# Reading a minibinder interface on adenosylcobinamide kinase

The target is adenosylcobinamide kinase from Priestia, possibly a single domain of it: MLIFLTGGVRSGKSTYAEALVERLLNKEAVYIATSKKTDAEMKERIKAHKLARKEGRVPWRTLEQQQGMSTLFPSLKETDVVLLDCATNWLANELFTPPSYNWPSNWEWIVANMVDEVKALHKKVRHLIVVSNEIFQGGYEEGVTANYMKALGRFHVEVVKRADVAGEIVGGIPRLKKGQVHL

The starting design is a 63-residue minibinder: SKKEEIAKLIDESFAELFFYLKQIAGGNPENIDVKELEEFLKILDDPKDKEIAEKIIKLLKEI

A model of the two together, with the target as the first chain:
Amino acid sequence: MLIFLTGGVRSGKSTYAEALVERLLNKEAVYIATSKKTDAEMKERIKAHKLARKEGRVPWRTLEQQQGMSTLFPSLKETDVVLLDCATNWLANELFTPPSYNWPSNWEWIVANMVDEVKALHKKVRHLIVVSNEIFQGGYEEGVTANYMKALGRFHVEVVKRADVAGEIVGGIPRLKKGQVHL
Amino acid sequence: SKKEEIAKLIDESFAELFFYLKQIAGGNPENIDVKELEEFLKILDDPKDKEIAEKIIKLLKEI
Repeated sequence: MLIFLTGGVRSGKSTYAEALVERLLNKEAVYIATSKKTDAEMKERIKAHKLARKEGRVPWRTLEQQQGMSTLFPSLKETDVVLLDCATNWLANELFTPPSYNWPSNWEWIVANMVDEVKALHKKVRHLIVVSNEIFQGGYEEGVTANYMKALGRFHVEVVKRADVAGEIVGGIPRLKKGQVHL
Repeated sequence: SKKEEIAKLIDESFAELFFYLKQIAGGNPENIDVKELEEFLKILDDPKDKEIAEKIIKLLKEI
């Protein structure tokens, strides 16, 4: 399945996504961490996943990848249940972090490539869960941010069109707009 | 109010329009650029979402 989840800051979206991974688990769980290494919340999740694996509770494997998700394909298996956390940071990294070959004036091409990478990830693995953020207007950088908002909105729509399940997480509670899934 | 009406329409929208507008509006329907939404309408596949988007455009033009 392809599952798309959004939510605001502290919505519980990543925690809900982790619970879905555990429910859908076959052999291994793969956490793709897209945030910068200085992100404290991401570090805590990676630490918790490593502990869960060490204690034999959940077979989490972490891939720290800020952009260029196709480079991960050789390390993925068709039995994997993959959590991509998160598309918001992934898009920001693709637009604004080297090796950005297509500066923000070409955001349509960058989004199209990211959508192709999501499609390829979905074909390679058993289940793919994509987590994204809802971004408030006050959190944007002027000028370049306008293209980022268009790009993120377009990416969300293209993923939702292909998803089996799409929902928003509010206060840890899912509101599903497409498909069904239960914890 | 018109803001409340737009917020209700966003909540009633189907998957494609909902995730687009939740991202763009950021909790404030006045953040929606009418020209951008008109262009986005052209790529919507769901006819129910097209209908809702047209209602939102009309309300936004009245603000």

The site combines a target helix, running through M149 to K161, with strand residues such as F4, T6, E168 and K177 and the loop from E134 to F136. It offers nonpolar surface bordered by charged side chains.

All structures and outcomes here come from computation, and none has been measured. Each step makes substitutions in the parent, the best design so far, and is compared with it.

## Step 1

What follows from F19->Y in the binder's second helix and P29->L in a loop? The variant is a poorer predicted binder and cannot be placed reliably on the target. The parent's F19 nestles among target F4, T6, V160, A166 and G167, where an added hydroxyl may be hard to accommodate. P29 has no steady contact, though replacing it could alter the loop.

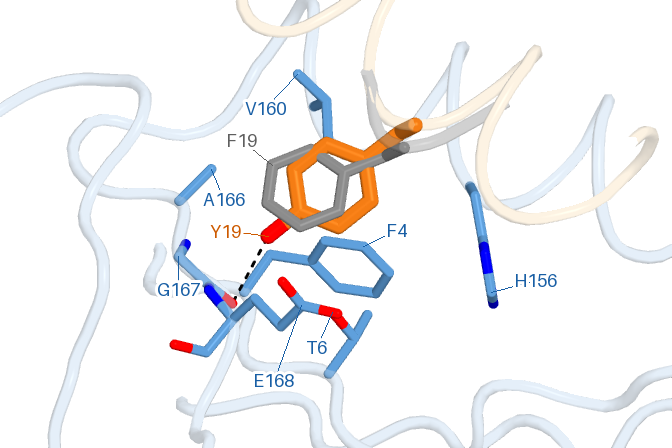
F19->Y near target F4, T6 and V160, with the old side chain gray, the new one orange and target residues blue. These views use one predicted model apiece and draw its polar contacts as dashes; some don't hold up in repeat predictions, and the text doesn't count them.

## Step 2

How do two conservative substitutions in the second helix, E16->D and F18->Y, fare? The calculation disfavors them and finds no trustworthy pose. In the parent, E16 rests against target K161, and F18 against target E168, R175 and K177. Aspartate has less reach and suits helices less well, but the new hydroxyl could also matter.

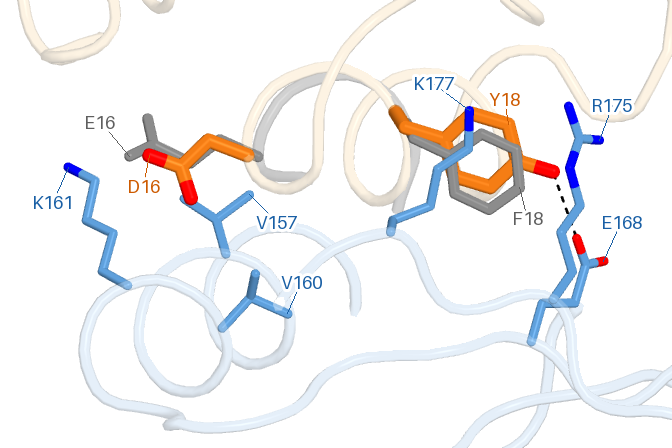
F18->Y and E16->D with target K161, E168, R175 and K177.

## Step 3

What about F19->R, K22->F and E36->M together? This is a much poorer predicted binder, with no dependable placement. Arginine brings charge to the largely nonpolar pocket around binder position 19. The other substitutions remove the parent's salt bridges from K22 to target E168 and from E36 to target K150.

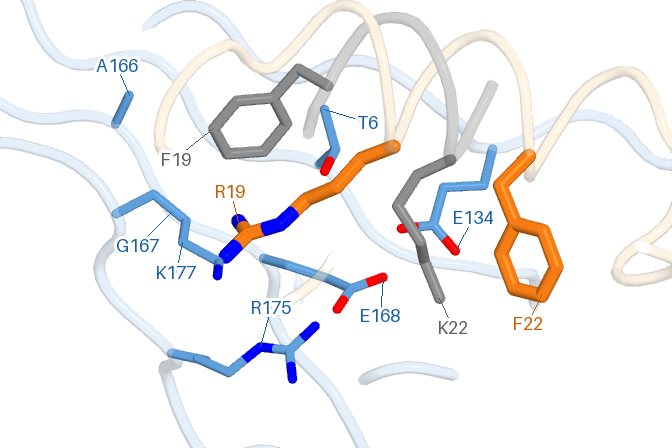
F19->R and K22->F laid onto the parent's pose, near target T6, E134 and E168.

## Step 4

How does the design respond to S13->E, E16->H and D45->K? The calculation strongly disfavors it, and its pose is uncertain. Binder E16 and D45 both meet target K161 in the parent, so losing those acids and adding a lysine plausibly turns attraction into repulsion. S13 bonds to target K177 through backbone, making its part harder to judge.

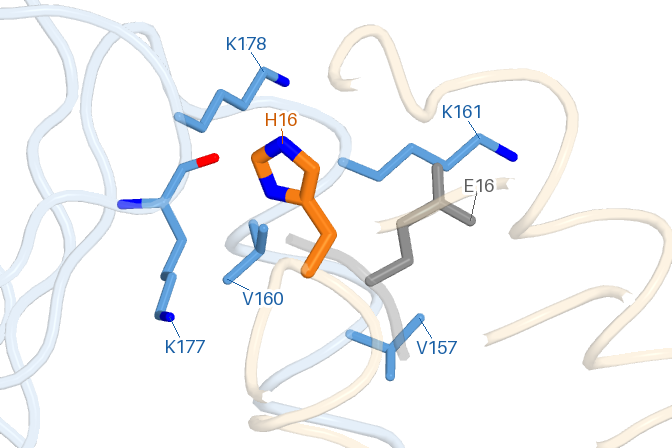
E16->H near target V157, V160 and K161.

## Step 5

Where do F19->K, Q23->F and G26->W lead? They give a far poorer predicted binder that settles into no reliable pose. Lysine replaces the ring in the pocket, and phenylalanine cannot reproduce Q23's hydrogen bond to the backbone of target I135. Tryptophan also adds bulk where the binder's loop only grazes target I135 and F136.

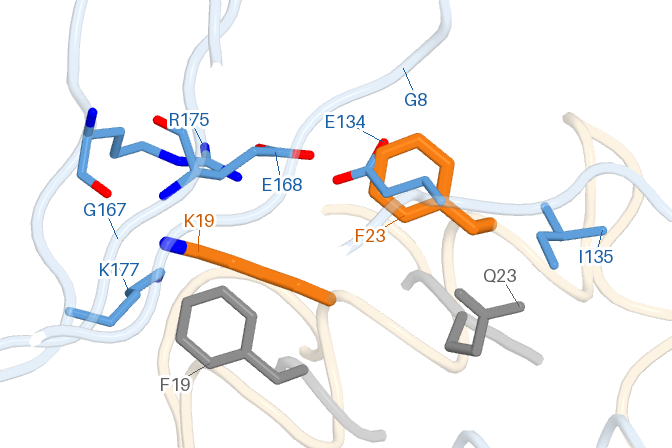
F19->K and Q23->F laid onto the parent's pose, near target E134, I135 and E168.

## Step 6

What comes of D11->W in the first helix and K22->R in the second? The calculation rates the variant about level with the parent, which stays. W11 gives up a salt bridge to target R175 but leans against that residue and keeps the backbone bond to target K177. R22 forms salt bridges with target E134 and E168, so arginine appears able to do the lysine's job.

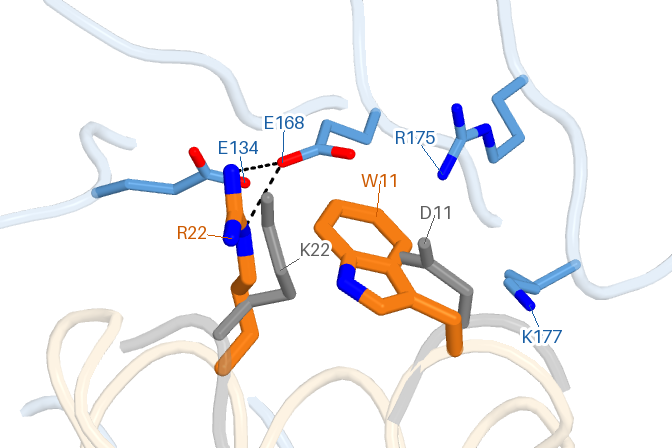
K22->R and D11->W with target E134, E168, R175 and K177.

## Step 7

What happens when E16->H is paired with F40->A in the third helix? Predicted binding is much poorer, with no credible pose. The binder again loses an acid beside target K161, while alanine removes the ring that covered target V157. Either loss could be responsible.

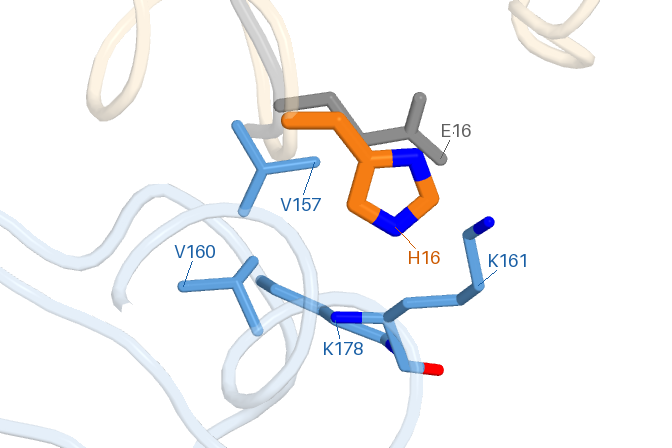
E16->H beside target V157, V160, K161 and K178.

## Step 8

How do E12->Q, A15->W and F19->L compare with the parent? They are heavily disfavored by the calculation, which cannot place the variant with confidence. Leucine is nonpolar but may fill the pocket less well than F19, and tryptophan may crowd the spot where A15 meets target K177. Binder E12 only brushes that lysine.

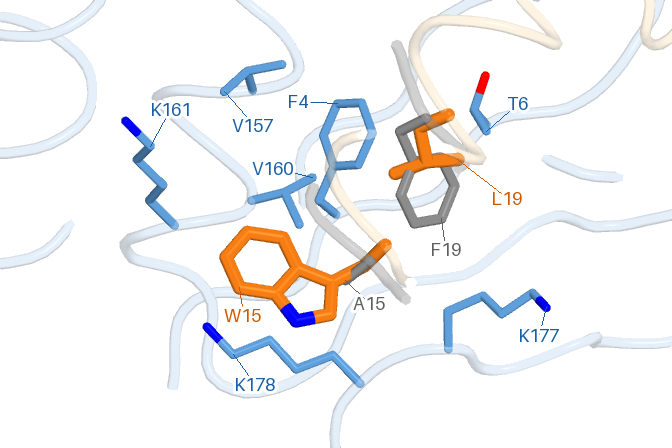
F19->L and A15->W near target F4, T6, V160 and K177.

## Step 9

What do three aliphatic substitutions, A7->L, A15->I and K22->I, do? The result is a much poorer predicted binder of uncertain pose. Isoleucine cannot keep K22's salt bridge to target E168, and at binder position 15 it puts a branched side chain close to target K177. A7 has no lasting target contact to lose.

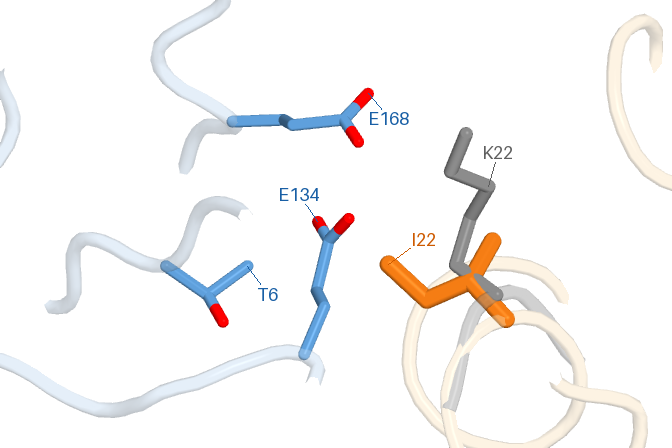
K22->I near target T6, E134 and E168.

## Step 10

What if the second helix takes A15->D, F18->A and Q23->E? The calculation strongly disfavors the combination and yields no dependable pose. Alanine gives up F18's contacts, and glutamate lacks the amide hydrogens with which Q23 can bond to the backbone of target I135. New charges at the snug binder positions 15 and 23 may also be costly to bury.

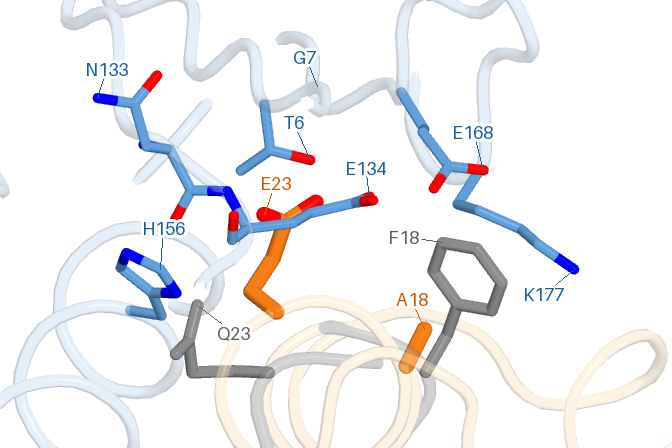
Q23->E and F18->A laid onto the parent's pose, near target N133, E134, H156 and K177.

## Step 11

How do I24->N in the second helix and E36->D and L41->A in the third fare? The variant is a better predicted binder and becomes the parent. Binder position 24 loses its contact with target M149, position 36 loses its salt bridge to target K150, and position 41 has no steady contact before or after.

Elsewhere, binder F14 now meets target K177, and A15 trades packing against that lysine for a backbone hydrogen bond, while I43 loses its bond to target K161. These shifts do not clearly explain the gain.

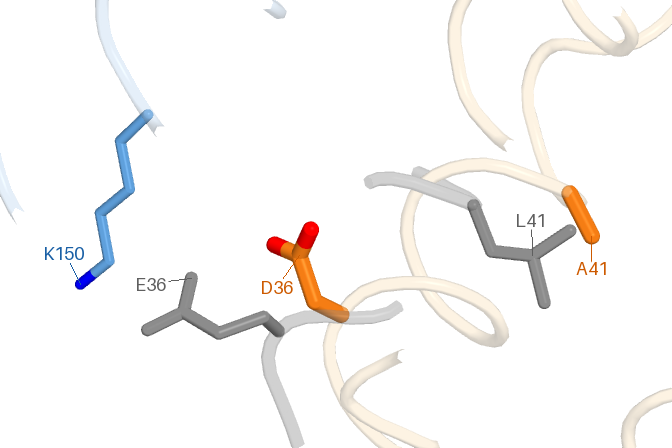
E36->D and L41->A, with target K150.

## Step 12

What is the effect of F14->N in a loop and P47->E in the fourth helix? The calculation favors the pair, and both are carried forward. N14 only skims target K177, where phenylalanine lay against it, and binder position 47 stays off the interface.

Binder A15 returns to packing against target K177, F19 touches target E168, and K22 adds a salt bridge to target E134, though Y20 leaves target V157. A small reseating of the binder may underlie the gain.

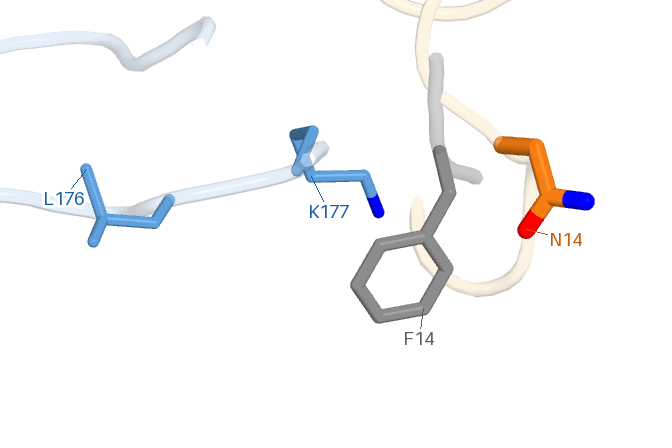
F14->N beside target L176 and K177.

## Step 13

What follows from F18->E, F19->H and D45->E? This variant is a far poorer predicted binder. E18 forms a salt bridge with target K177 but loses the ring's other contacts, and E45 keeps the bridge to target K161. H19 stays in the pocket and hydrogen-bonds to target T6, while binder K22 loses its bridge to target E134. The new bond may not repay the cost of burying a more polar ring.

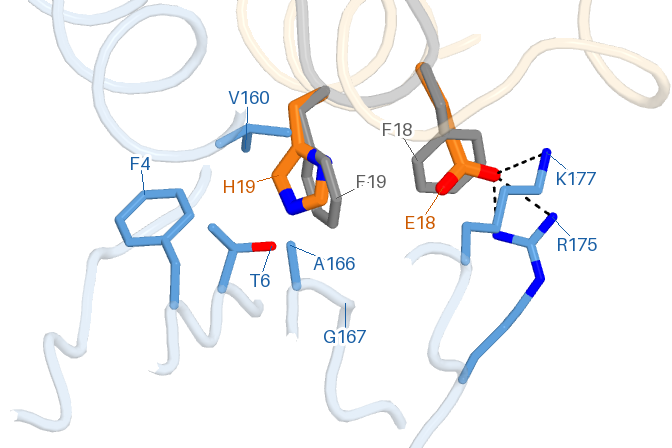
F19->H and F18->E with target F4, T6, V160 and K177.

## Step 14

How does the parent take A7->L with K22->Q? The calculation disfavors the pair. L7, like alanine, stays clear of the target. Q22 touches target E134 and hydrogen-bonds to target E168, where lysine made salt bridges to both. The lost positive charge is the likelier cause, although L7 could affect the binder's fold.

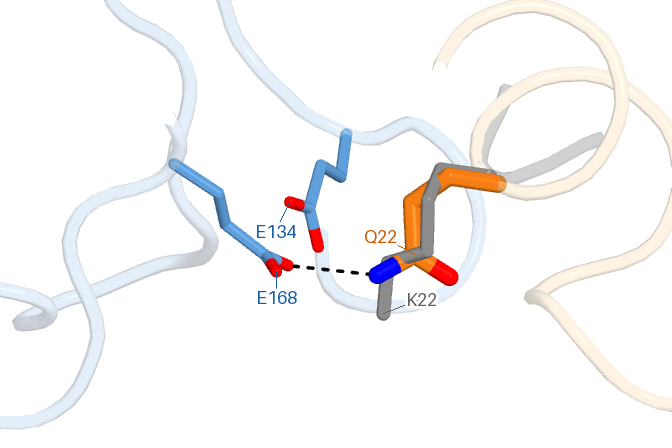
K22->Q with target E134 and E168.

## Step 15

What do D11->W, F18->D and F40->V bring? The variant is a much better predicted binder and takes over as the parent. W11 has no steady contact, giving up the bonds to target R175 and K177. D18 keeps only the contact with target K177, where a negative charge may be welcome, and V40 meets target R154 instead of V157.

Binder Y20 now lies against target G153 and V157, and N24 bonds to the backbone of target M149, while K22 loses its bridge to target E134. Smaller side chains at 18 and 40 may let the second helix seat differently, but no substitution can be credited alone.

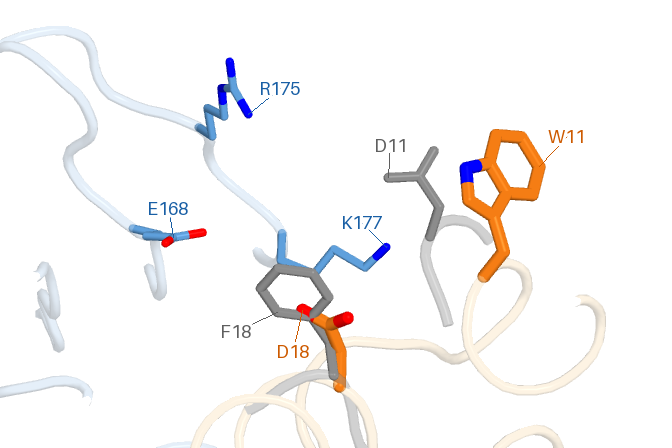
F18->D and D11->W near target E168, R175 and K177.

## Step 16

Where do A15->L, Q23->V and D36->E take the design? They make it a poorer predicted binder. L15 reaches target V160 and K178 as well as K177, and V23 spreads along the target helix but loses the hydrogen bond to target I135. E36 keeps the contact with target K150 and the bridge to R154 that D36 has by now acquired. The wider packing may not make up for the lost bond, or for binder K22 moving close to the like charge of target K177.

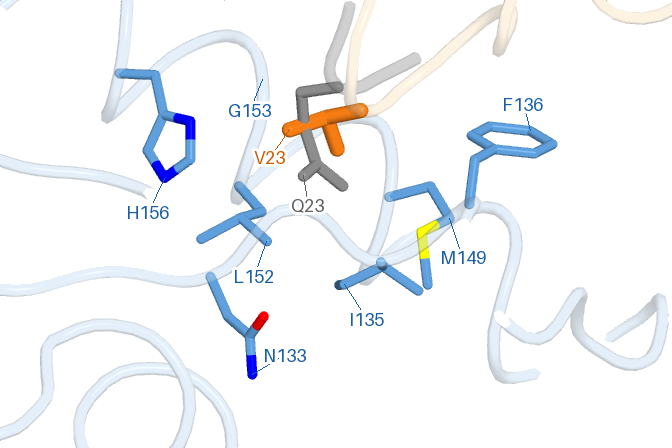
Q23->V among target I135, M149, L152, G153 and H156.

## Step 17

What comes of Y20->L, K22->F and E39->K? The calculation disfavors them by a wide margin. L20 retains tyrosine's contacts with target G153 and V157, and K39 finds a salt bridge to target E108. F22, however, loses the bridge to target E168 and makes no steady contact, which again suggests that this position needs positive charge.

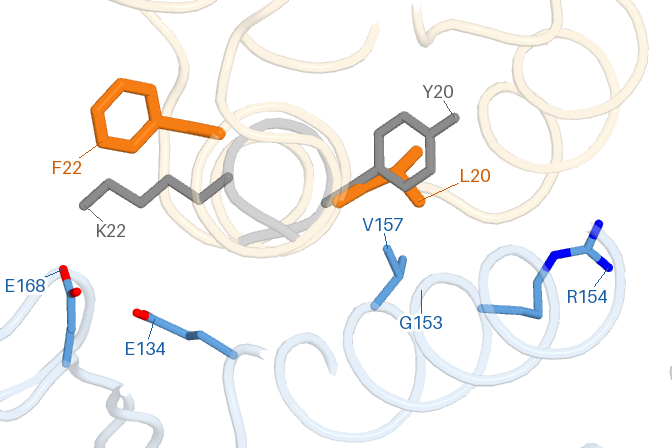
Y20->L and K22->F near target G153, V157, E134 and E168.

## The final design and what the target asks for

The best design is the parent from step 15: SKKEEIAKLIWESNAELDFYLKQNAGGNPENIDVKDLEEVAKILDDEKDKEIAEKIIKLLKEI

It carries I24->N, E36->D and L41->A from step 11, F14->N and P47->E from step 12, and D11->W, F18->D and F40->V from step 15. It is a far better predicted binder than the start, with a confidently modelled interface.

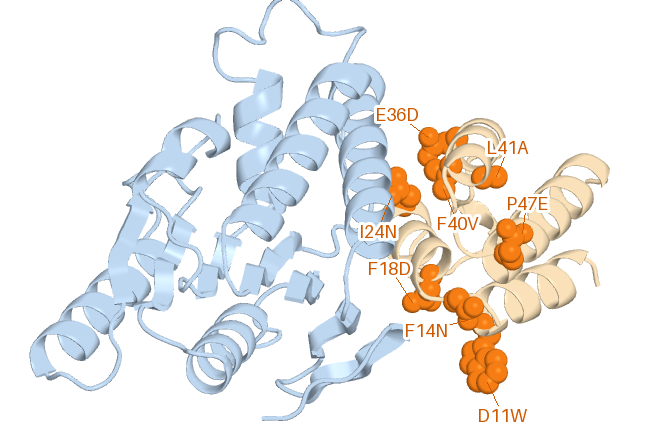
The final complex, with the target pale blue, the binder pale orange and side chains that differ from the start as orange spheres.

Because substitutions always come in groups, lessons about single positions are inferences. The predictions favor a second helix anchored by F19 in the pocket of target F4, T6, V160, A166 and G167. They favor lysine or arginine at binder position 22, facing target E168, and glutamine at 23, bonding to the backbone of target I135. Alongside these, a small A15 fits against target K177, Y20 covers target G153 and V157, and N24 bonds to the backbone of target M149.

Around the rim, the favored design matches acids to the target's bases: binder E16 and D45 at K161, D18 at K177, and D36 at K150 and R154. Binder V40 and I43 add nonpolar contact along the target helix.

The predictions argue against replacing F19, even with tyrosine or leucine, and against removing the charge at 22, the amide at 23 or the acids near target K161. Variants with larger side chains at 15 also fare poorly, and extra contacts alone do not make a better predicted binder.